User: A tryptophan on a loop stands out at this site on a UspA domain protein from Methanohalophilus. The binder is a nanobody, and both chains are numbered sequentially.

Target, possibly a single domain: MSYNKMLISVDGSGYSEQVLEAGMEIAKDLDSRIYVAYVIHPGSSLLSNPDSWSPSRRVLEEMGKNAFRKAMVIAKEKGLSCETKMLEGYPADKIIDFAERKNVDMIVIGSRGQQSTKKFLLGGVAEKVIRNSKKPVYVVR

Starting nanobody: EVQLVESGGGLVQAGGSLRLSCVASGIIFDDFLMAWYRQPPGNERDWVATIYGSVTEYADSVKGRFTVSRDNAKNTLYLQMNSLEPEDTATYYCWDYFDNIWGQGTLVTVSS

Co-folded model of the target and the binder:
């Protein structure tokens, strides 16, 4: 089995840097082509209930741009390059679909780190990707 | 552990101004999506403003009167409130989106 193409999926949080560092170190060791994907999942405008709140599209776009800027800095520091992709839709579905369409050999994704009943759905994204992807999944803690 | 502490609330006359502070500990502030909420007496919490990086957004009821900002060196989020109205009376909370952590709140009372 060869690992010629790697997808690193980021959520735009402050924890994305750890995911990028780990994924790019693996890609360097394997001499892999690197995709970095961020999925915009647009919600409604802010509601009074924080449990159902989601960032505006404008904020989500800025989070994705920031994550890509960090990806390019990390890649350059390691002597690598990457191709960034801003996707839109349900995050797990879009990650899996992109991985299939590009025939990637591995998906790198964050675990979100903590087990909390009040955690936001991005932790559930990792679980769905692990359960539903046919590609190997490397989970960064 | 992330902790958020609001301050700067008090009694102010209509038309006046007030600046709230929210000091964060246990985090590096740069990458955080932060928000201000307020809870009027006897009512549910309402969104006021959001900040991520240089991007800011405001509820229609405060747009043009309130300004959210931050000082990353001090790990502090600010809410500058101008042209205050009695309807702005509420307990104001800061919120860390990714960790789902709230401050204790600071009371703002706007008298007519």
């Amino acid at each position: 089995m060869s690992y010629n193409k790697m997808l690193i999926s980021v959520d735009g949080s402050g924890y994305s840097e750890q995911v990028l560092e780990a994924g790019m170190e693996i890609a360097k060791d394997l001499d892999s082509r690197i995709y970095v994907a961020y999925v915009i999942h647009p919600g409604s405008s802010l509601l009074s209930n924080p449990d159902s709140w989601s960032p505006s599209r404008r904020v989500l776009e800025e989070m994705g741009k920031n994550a890509f800027r960090k990806a390019m800095v990390i890649a350059k520091e390691k002597g690598l390059s990457c191709e960034t992709k801003m996707l839109e839709g349900y995050p797990a579905d879009k990650i899996i679909d992109f991985a299939e369409r590009k025939n990637v050999d591995m998906i790198v994704i964050g675990s979100r780190g903590q087990q909390s009943t009040k955690k936001f759905l991005l932790g559930g994204v990792a679980e769905k990707v692990i359960r539903n992807s046919k590609k190997p999944v490397y989970v960064v803690r | 552990e992330v902790q958020l502490v609001e301050s700067g609330g008090g009694l102010v006359q209509a038309g006046g101004s007030l600046r709230l502070s929210c000091v964060a500990s246990g985090i590096i502030f740069d990458d955080f999506l932060m928000a201000w909420y307020r809870q009027p007496p006897g009512n549910e919490r309402d969104w006021v403003a959001t900040i991520y990086g240089s991007v800011t957004e405001y509820a229609d009821s405060v747009k043009g009167r309130f300004t959210v900002s931050r000082d990353n060196a001090k790990n502090t989020l600010y809410l500058q409130m101008n042209s205050l109205e009695p309807e702005d009376t509420a307990t104001y909370y800061c919120w860390d989106y990714f960790d789902n952590i709230w401050g204790q709140g600071t009371l703002v009372t706007v008298s007519s």

How do they meet?

Model: The structures, like every verdict on binding, come from computation rather than measurement. The target's Trp53 lies against the nanobody's Leu33, Thr50, Trp95 and Tyr97. Nearby, a target helix presents Val59, Glu62, Met63 and Asn66 to CDR2.

User: The first round puts leucine in place of Tyr52 in CDR2, with asparagine in place of Tyr97 and histidine in place of Asp99 in CDR3. What happens?

Model: The combination is predicted to weaken binding. Leucine cannot keep Tyr52's hydrogen bond to the target's Asn66, asparagine gives up Tyr97's packing on Trp53 and Pro55, and the nanobody shifts. Position 99 makes no lasting contact either way. No single replacement can be blamed.

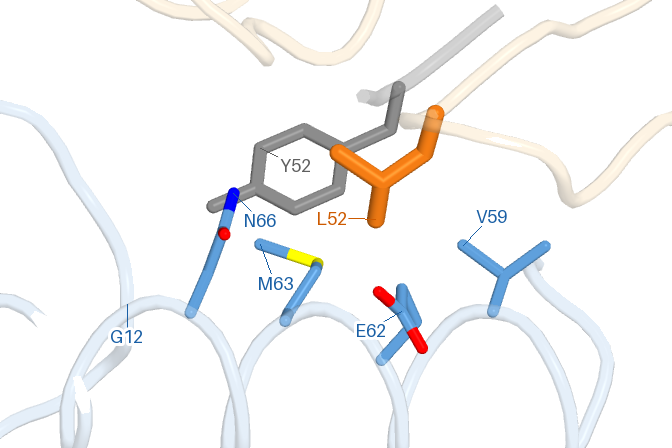
Leucine (orange) in place of Tyr52 (gray), with target residues in blue, including Glu62, Met63 and Asn66. Each close-up shows one of several predicted models, with close polar atoms joined by dashes; the text follows the consensus of the predictions, so the two can differ.

User: What about glycine in place of Val55, in CDR2?

Model: Predicted affinity falls. Valine rests against the target's Arg58 and Glu62, while glycine has no side chain to offer. The pose moves and the binder's Tyr52 loses its bond to Asn66, suggesting that valine helps seat the loop.

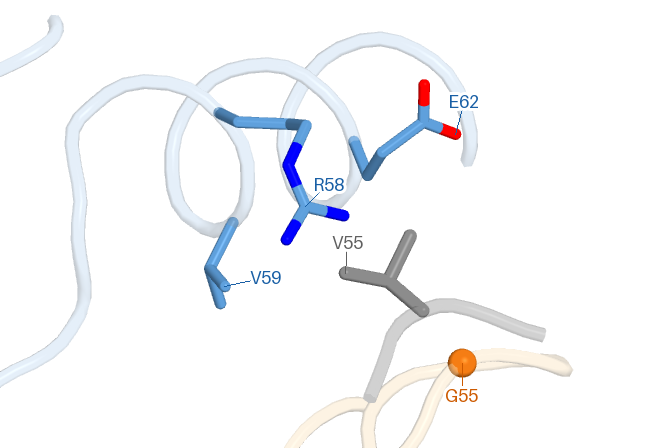
Glycine in place of Val55, with the target's Arg58, Val59 and Glu62.

User: And lysine in place of neighboring Thr56?

Model: Predicted affinity is essentially unchanged. A backbone hydrogen bond to the target's Arg58 fades to a graze, while small contacts form elsewhere. The starting nanobody remains the best design so far.

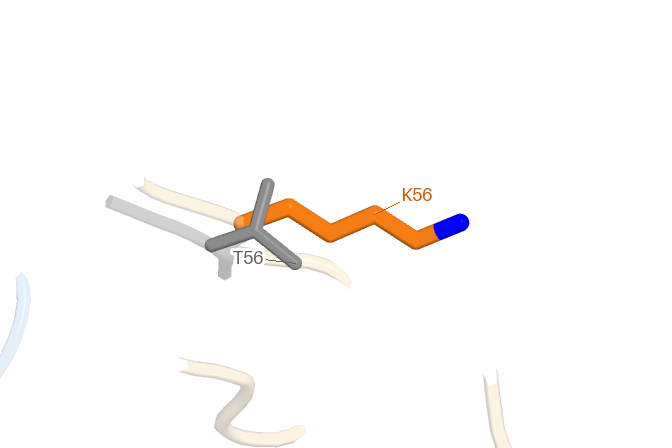
Lysine in place of Thr56, with no target residue near enough to draw.

User: Methionine in place of Leu33, in CDR1?

Model: This is expected to reduce affinity. Methionine keeps leucine's contacts with the target's Trp53, Pro55 and Val59 and adds Met63, so the contacts offer little explanation. Its more flexible chain may cost more to hold still.

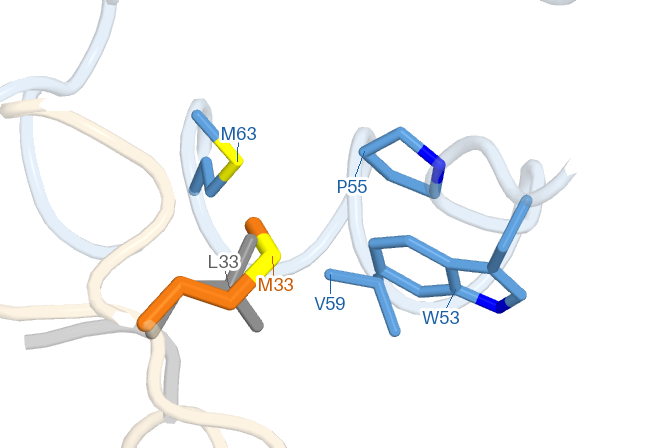
Methionine in place of Leu33, with the target's Trp53, Pro55, Val59 and Met63.

User: How about arginine in place of Val55, phenylalanine in place of Tyr97 and leucine in place of Phe98?

Model: These are predicted to diminish binding sharply. All three original residues pack against the target, Phe98 on Gly12, Ser13 and Met63. The variant cannot be placed reliably, so its contacts are unknown.

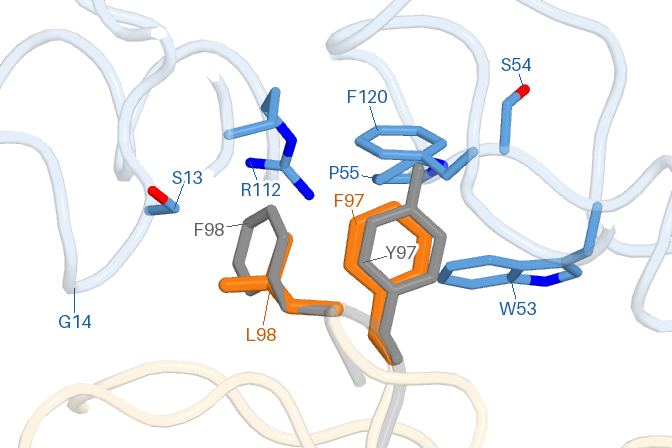
Leucine in place of Phe98 and phenylalanine in place of Tyr97, overlaid on the earlier pose near the target's Ser13, Trp53 and Pro55.

User: Methionine in place of Phe98, alone?

Model: It is a poorer predicted binder. Methionine still touches the target's Ser13 and Met63 and gains a backbone hydrogen bond with Gln115, but loses Gly12. A flat ring probably fits better against that glycine-containing loop.

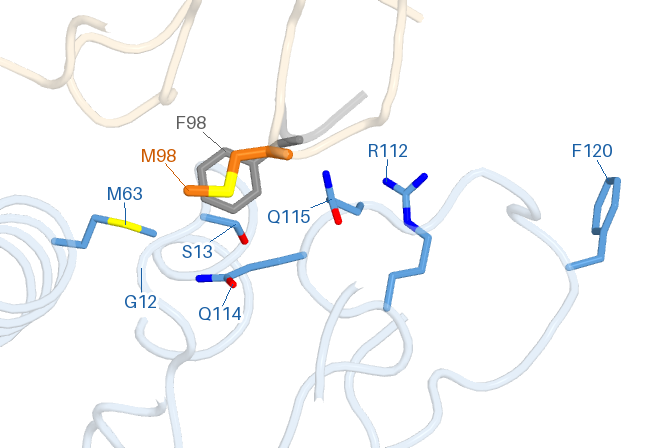
Methionine in place of Phe98, with the target's Gly12, Ser13, Met63 and Gln115.

User: And leucine in place of Phe98, alone?

Model: Predicted affinity falls steeply, and no trustworthy pose emerges. Greasiness is evidently insufficient here, and branched leucine may lack the ring's reach and shape. This replacement could by itself account for the preceding triple's result.

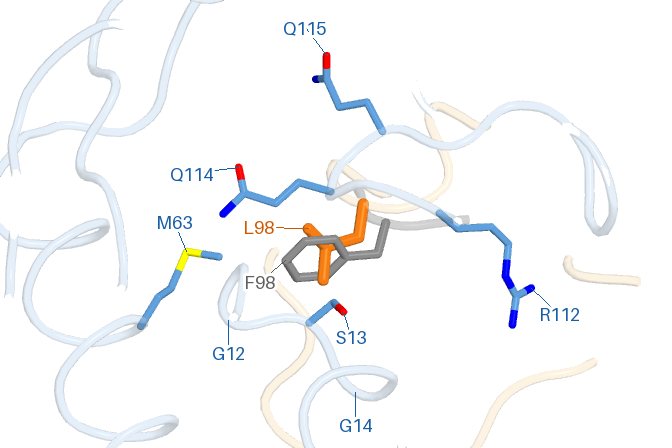
Leucine in place of Phe98, with the target's Gly12, Ser13 and Met63.

User: Suppose leucine in place of Phe98 comes with phenylalanine in place of Leu33 and glutamate in place of Asp99?

Model: That is predicted to weaken binding greatly, again leaving the pose uncertain. The other two replacements do not rescue Leu98, and their own effects cannot be read.

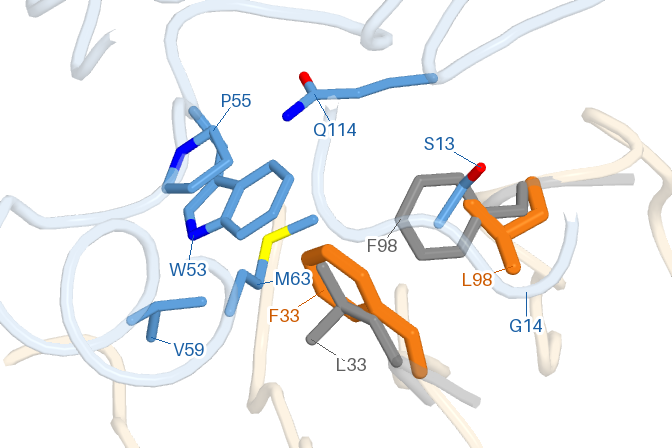
Leucine in place of Phe98 and phenylalanine in place of Leu33, near the target's Ser13, Trp53 and Met63.

User: What does leucine in place of Phe29 do, in CDR1?

Model: It is predicted to strengthen binding, making this the best design so far. Neither residue has a lasting target contact. However, the binder's Asp31 gains a backbone hydrogen bond with the target's Gly14, and Phe32 settles on Gly14 and Tyr15. The smaller side chain may let CDR1 rearrange.

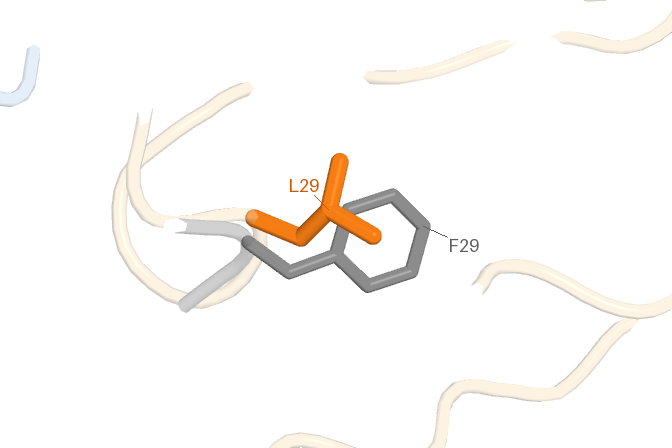
Leucine in place of Phe29, with no target residue within drawing range.

User: Building on that, methionine in place of Ile27 in CDR1, lysine in place of Tyr97 and serine in place of Asp99?

Model: Predicted affinity drops. In the Leu29 design, Asp99 hydrogen-bonds to the target's Tyr15 and forms a salt bridge with Arg112, and serine does neither. Lysine holds Trp53 but loses Pro55, and position 27 loses a faint touch on Tyr15. Any of these could contribute.

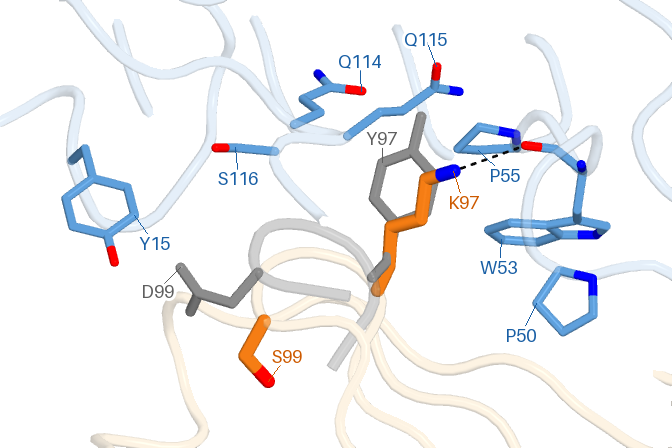
Lysine in place of Tyr97 and serine in place of Asp99, with the target's Tyr15, Trp53 and Pro55.

User: Arginine in place of the binder's Gly53, in CDR2?

Model: This is expected to enhance affinity, and it carries forward. Where glycine makes no steady contact, arginine lies against the target's Asn66 and hydrogen-bonds to it. That reach apparently outweighs the nearby positive charge of Arg69.

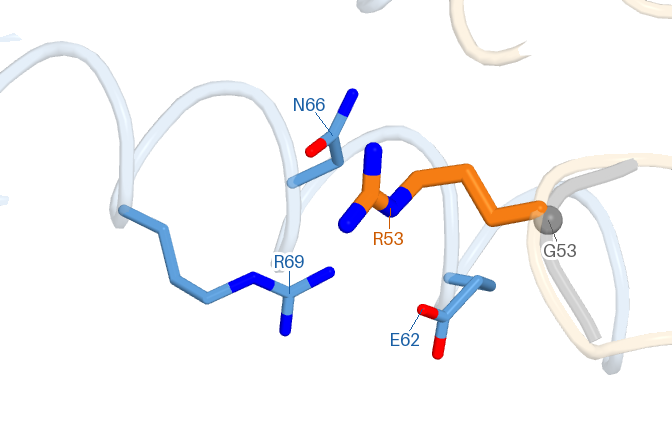
Arginine in place of Gly53, with the target's Glu62, Asn66 and Arg69.

User: Next, asparagine in place of Thr50 and isoleucine in place of Val55 in CDR2, plus serine in place of Asn100 in CDR3?

Model: Predicted affinity rises, and all three join the best design so far. Asparagine keeps the contact with the target's Trp53, the larger isoleucine adds Val59, and serine lets go of Gln115. The binder's Leu33 and Tyr97 also reach Met63. Fuller hydrophobic packing may outweigh several lost hydrogen bonds, though no replacement earns individual credit.

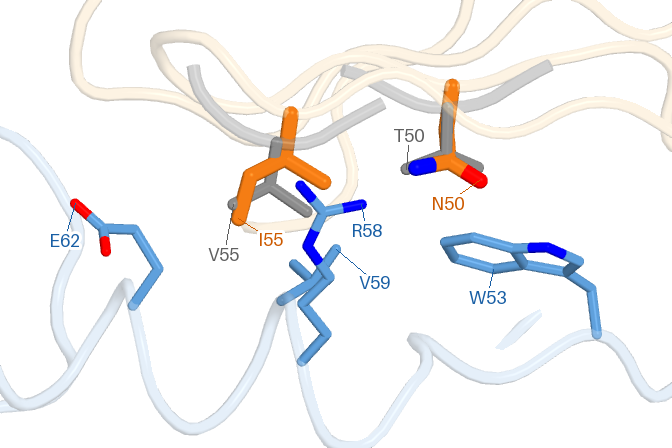
Isoleucine in place of Val55 and asparagine in place of Thr50, with the target's Trp53, Arg58, Val59 and Glu62.

User: Threonine in place of Glu57, in CDR2?

Model: It is a far poorer predicted binder. Glutamate hydrogen-bonds to the target's Ser56, which the shorter threonine only brushes. Both length and negative charge may matter, since little else changes.

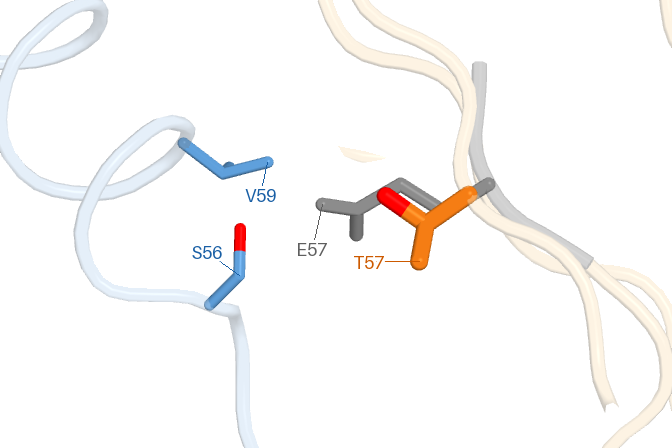
Threonine in place of Glu57, with the target's Ser56 and Val59.

User: Then arginine in place of Glu57, tryptophan in place of Tyr97 and glutamate in place of Asp99?

Model: The set is expected to reduce affinity greatly. Tryptophan extends to the target's Gln114 and Gln115, and glutamate adds a salt bridge with Arg112, but arginine abandons Ser56. Given the threonine result, losing Glu57 is a plausible cause.

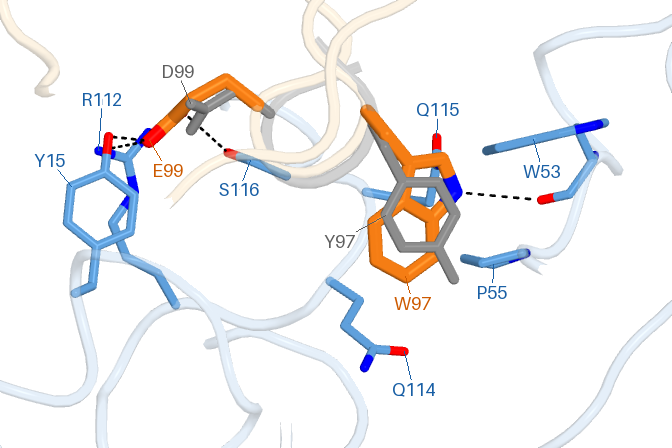
Tryptophan in place of Tyr97 and glutamate in place of Asp99, with the target's Tyr15, Trp53, Arg112 and Gln115.

User: Arginine in place of Tyr97, by itself?

Model: This is predicted to diminish binding. Tyrosine spans the target's Trp53, Pro55 and Met63, whereas arginine keeps only Pro55. A charged chain seems a poor match for this hydrophobic patch.

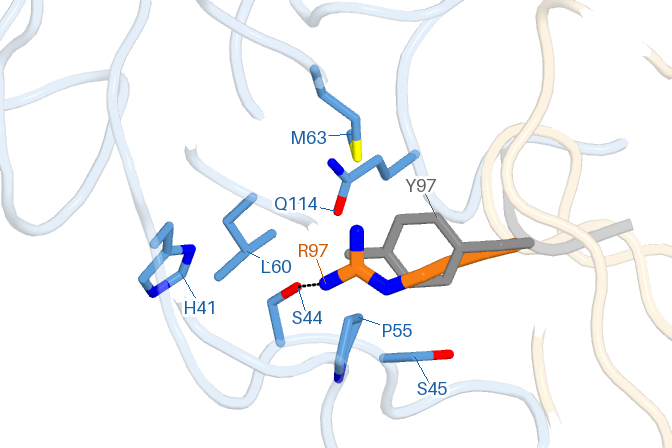
Arginine in place of Tyr97, with the target's Pro55, Leu60 and Met63.

User: Phenylalanine in place of Tyr52, asparagine in place of Arg53 and asparagine in place of Ser100?

Model: Predicted affinity holds about level, so these are not kept. Phenylalanine still packs on the helix but loses hydrogen bonds to the target's Gly12 and Asn66. Asn53 trades arginine's salt bridge with Glu62 for hydrogen bonds to Glu62 and Asn66, perhaps compensating. Asn100 only skims Ser48.

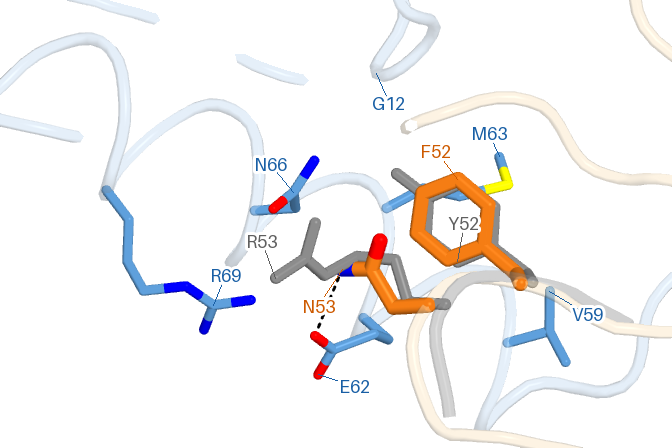
Phenylalanine in place of Tyr52 and asparagine in place of Arg53, with the target's Gly12, Glu62 and Asn66.

User: And arginine in place of Asp31 in CDR1, tyrosine in place of Arg53 and asparagine in place of Asp99?

Model: Predicted affinity falls a long way. Arg31 pairs with the target's Glu17 but forfeits the Lys70 salt bridge and Asn66 hydrogen bond. Tyr53 loses Glu62 and hardly meets Asn66, while Asn99 keeps Tyr15. The lost polar contacts along the helix are likely, though unseparated, causes.

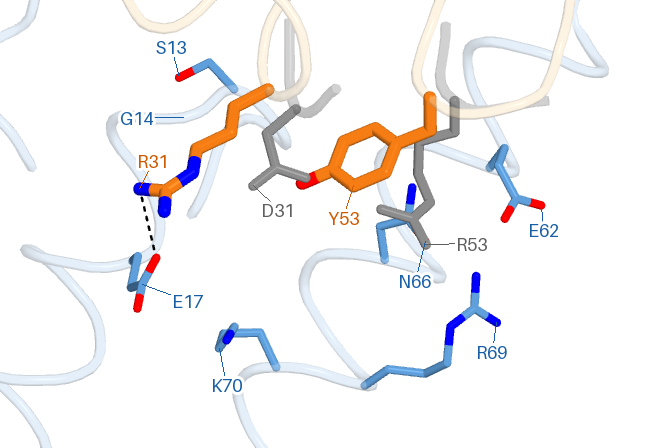
Arginine in place of Asp31 and tyrosine in place of Arg53, with the target's Glu17, Glu62, Asn66 and Lys70.

User: Which design comes out best overall?

Model: The one carrying Leu29, Asn50, Arg53, Ile55 and Ser100. It is a far better predicted binder than the start, with a confidently modelled interface.

Its sequence: EVQLVESGGGLVQAGGSLRLSCVASGIILDDFLMAWYRQPPGNERDWVANIYRSITEYADSVKGRFTVSRDNAKNTLYLQMNSLEPEDTATYYCWDYFDSIWGQGTLVTVSS

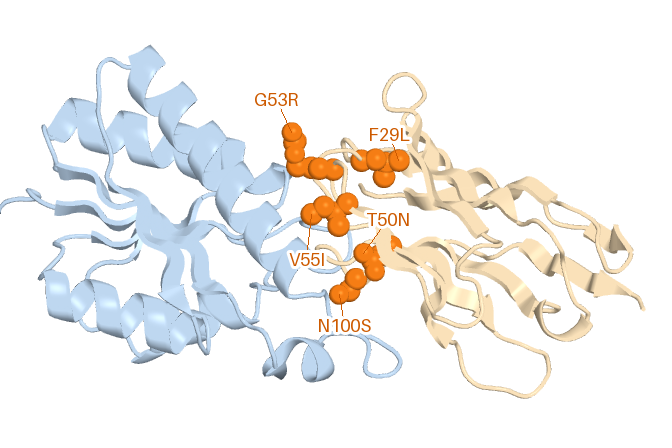
The final complex, with the target pale blue, the binder pale orange and side chains that differ from the start as orange spheres.

User: What does this target want from a binder?

Model: The predictions favor hydrophobic cover for the target's Pro50, Trp53, Pro55, Val59 and Met63, supplied chiefly by the binder's Leu33, Trp95 and Tyr97, with an aromatic ring at 52 and a branched side chain at 55. They favor phenylalanine at 98 against the target's Gly12 and Ser13, and leucine at 29, probably to shape CDR1.

Around that core, they favor glutamate at 57 for the target's Ser56, and a hydrogen-bonding side chain such as arginine at 53 for Glu62 and Asn66. Aspartate at 31, facing Lys70, and at 99, facing Tyr15, also looks useful, though neither is changed alone.

They disfavor leucine at 98 and threonine at 57 most clearly, followed by methionine at 33 or 98, glycine at 55 and arginine at 97.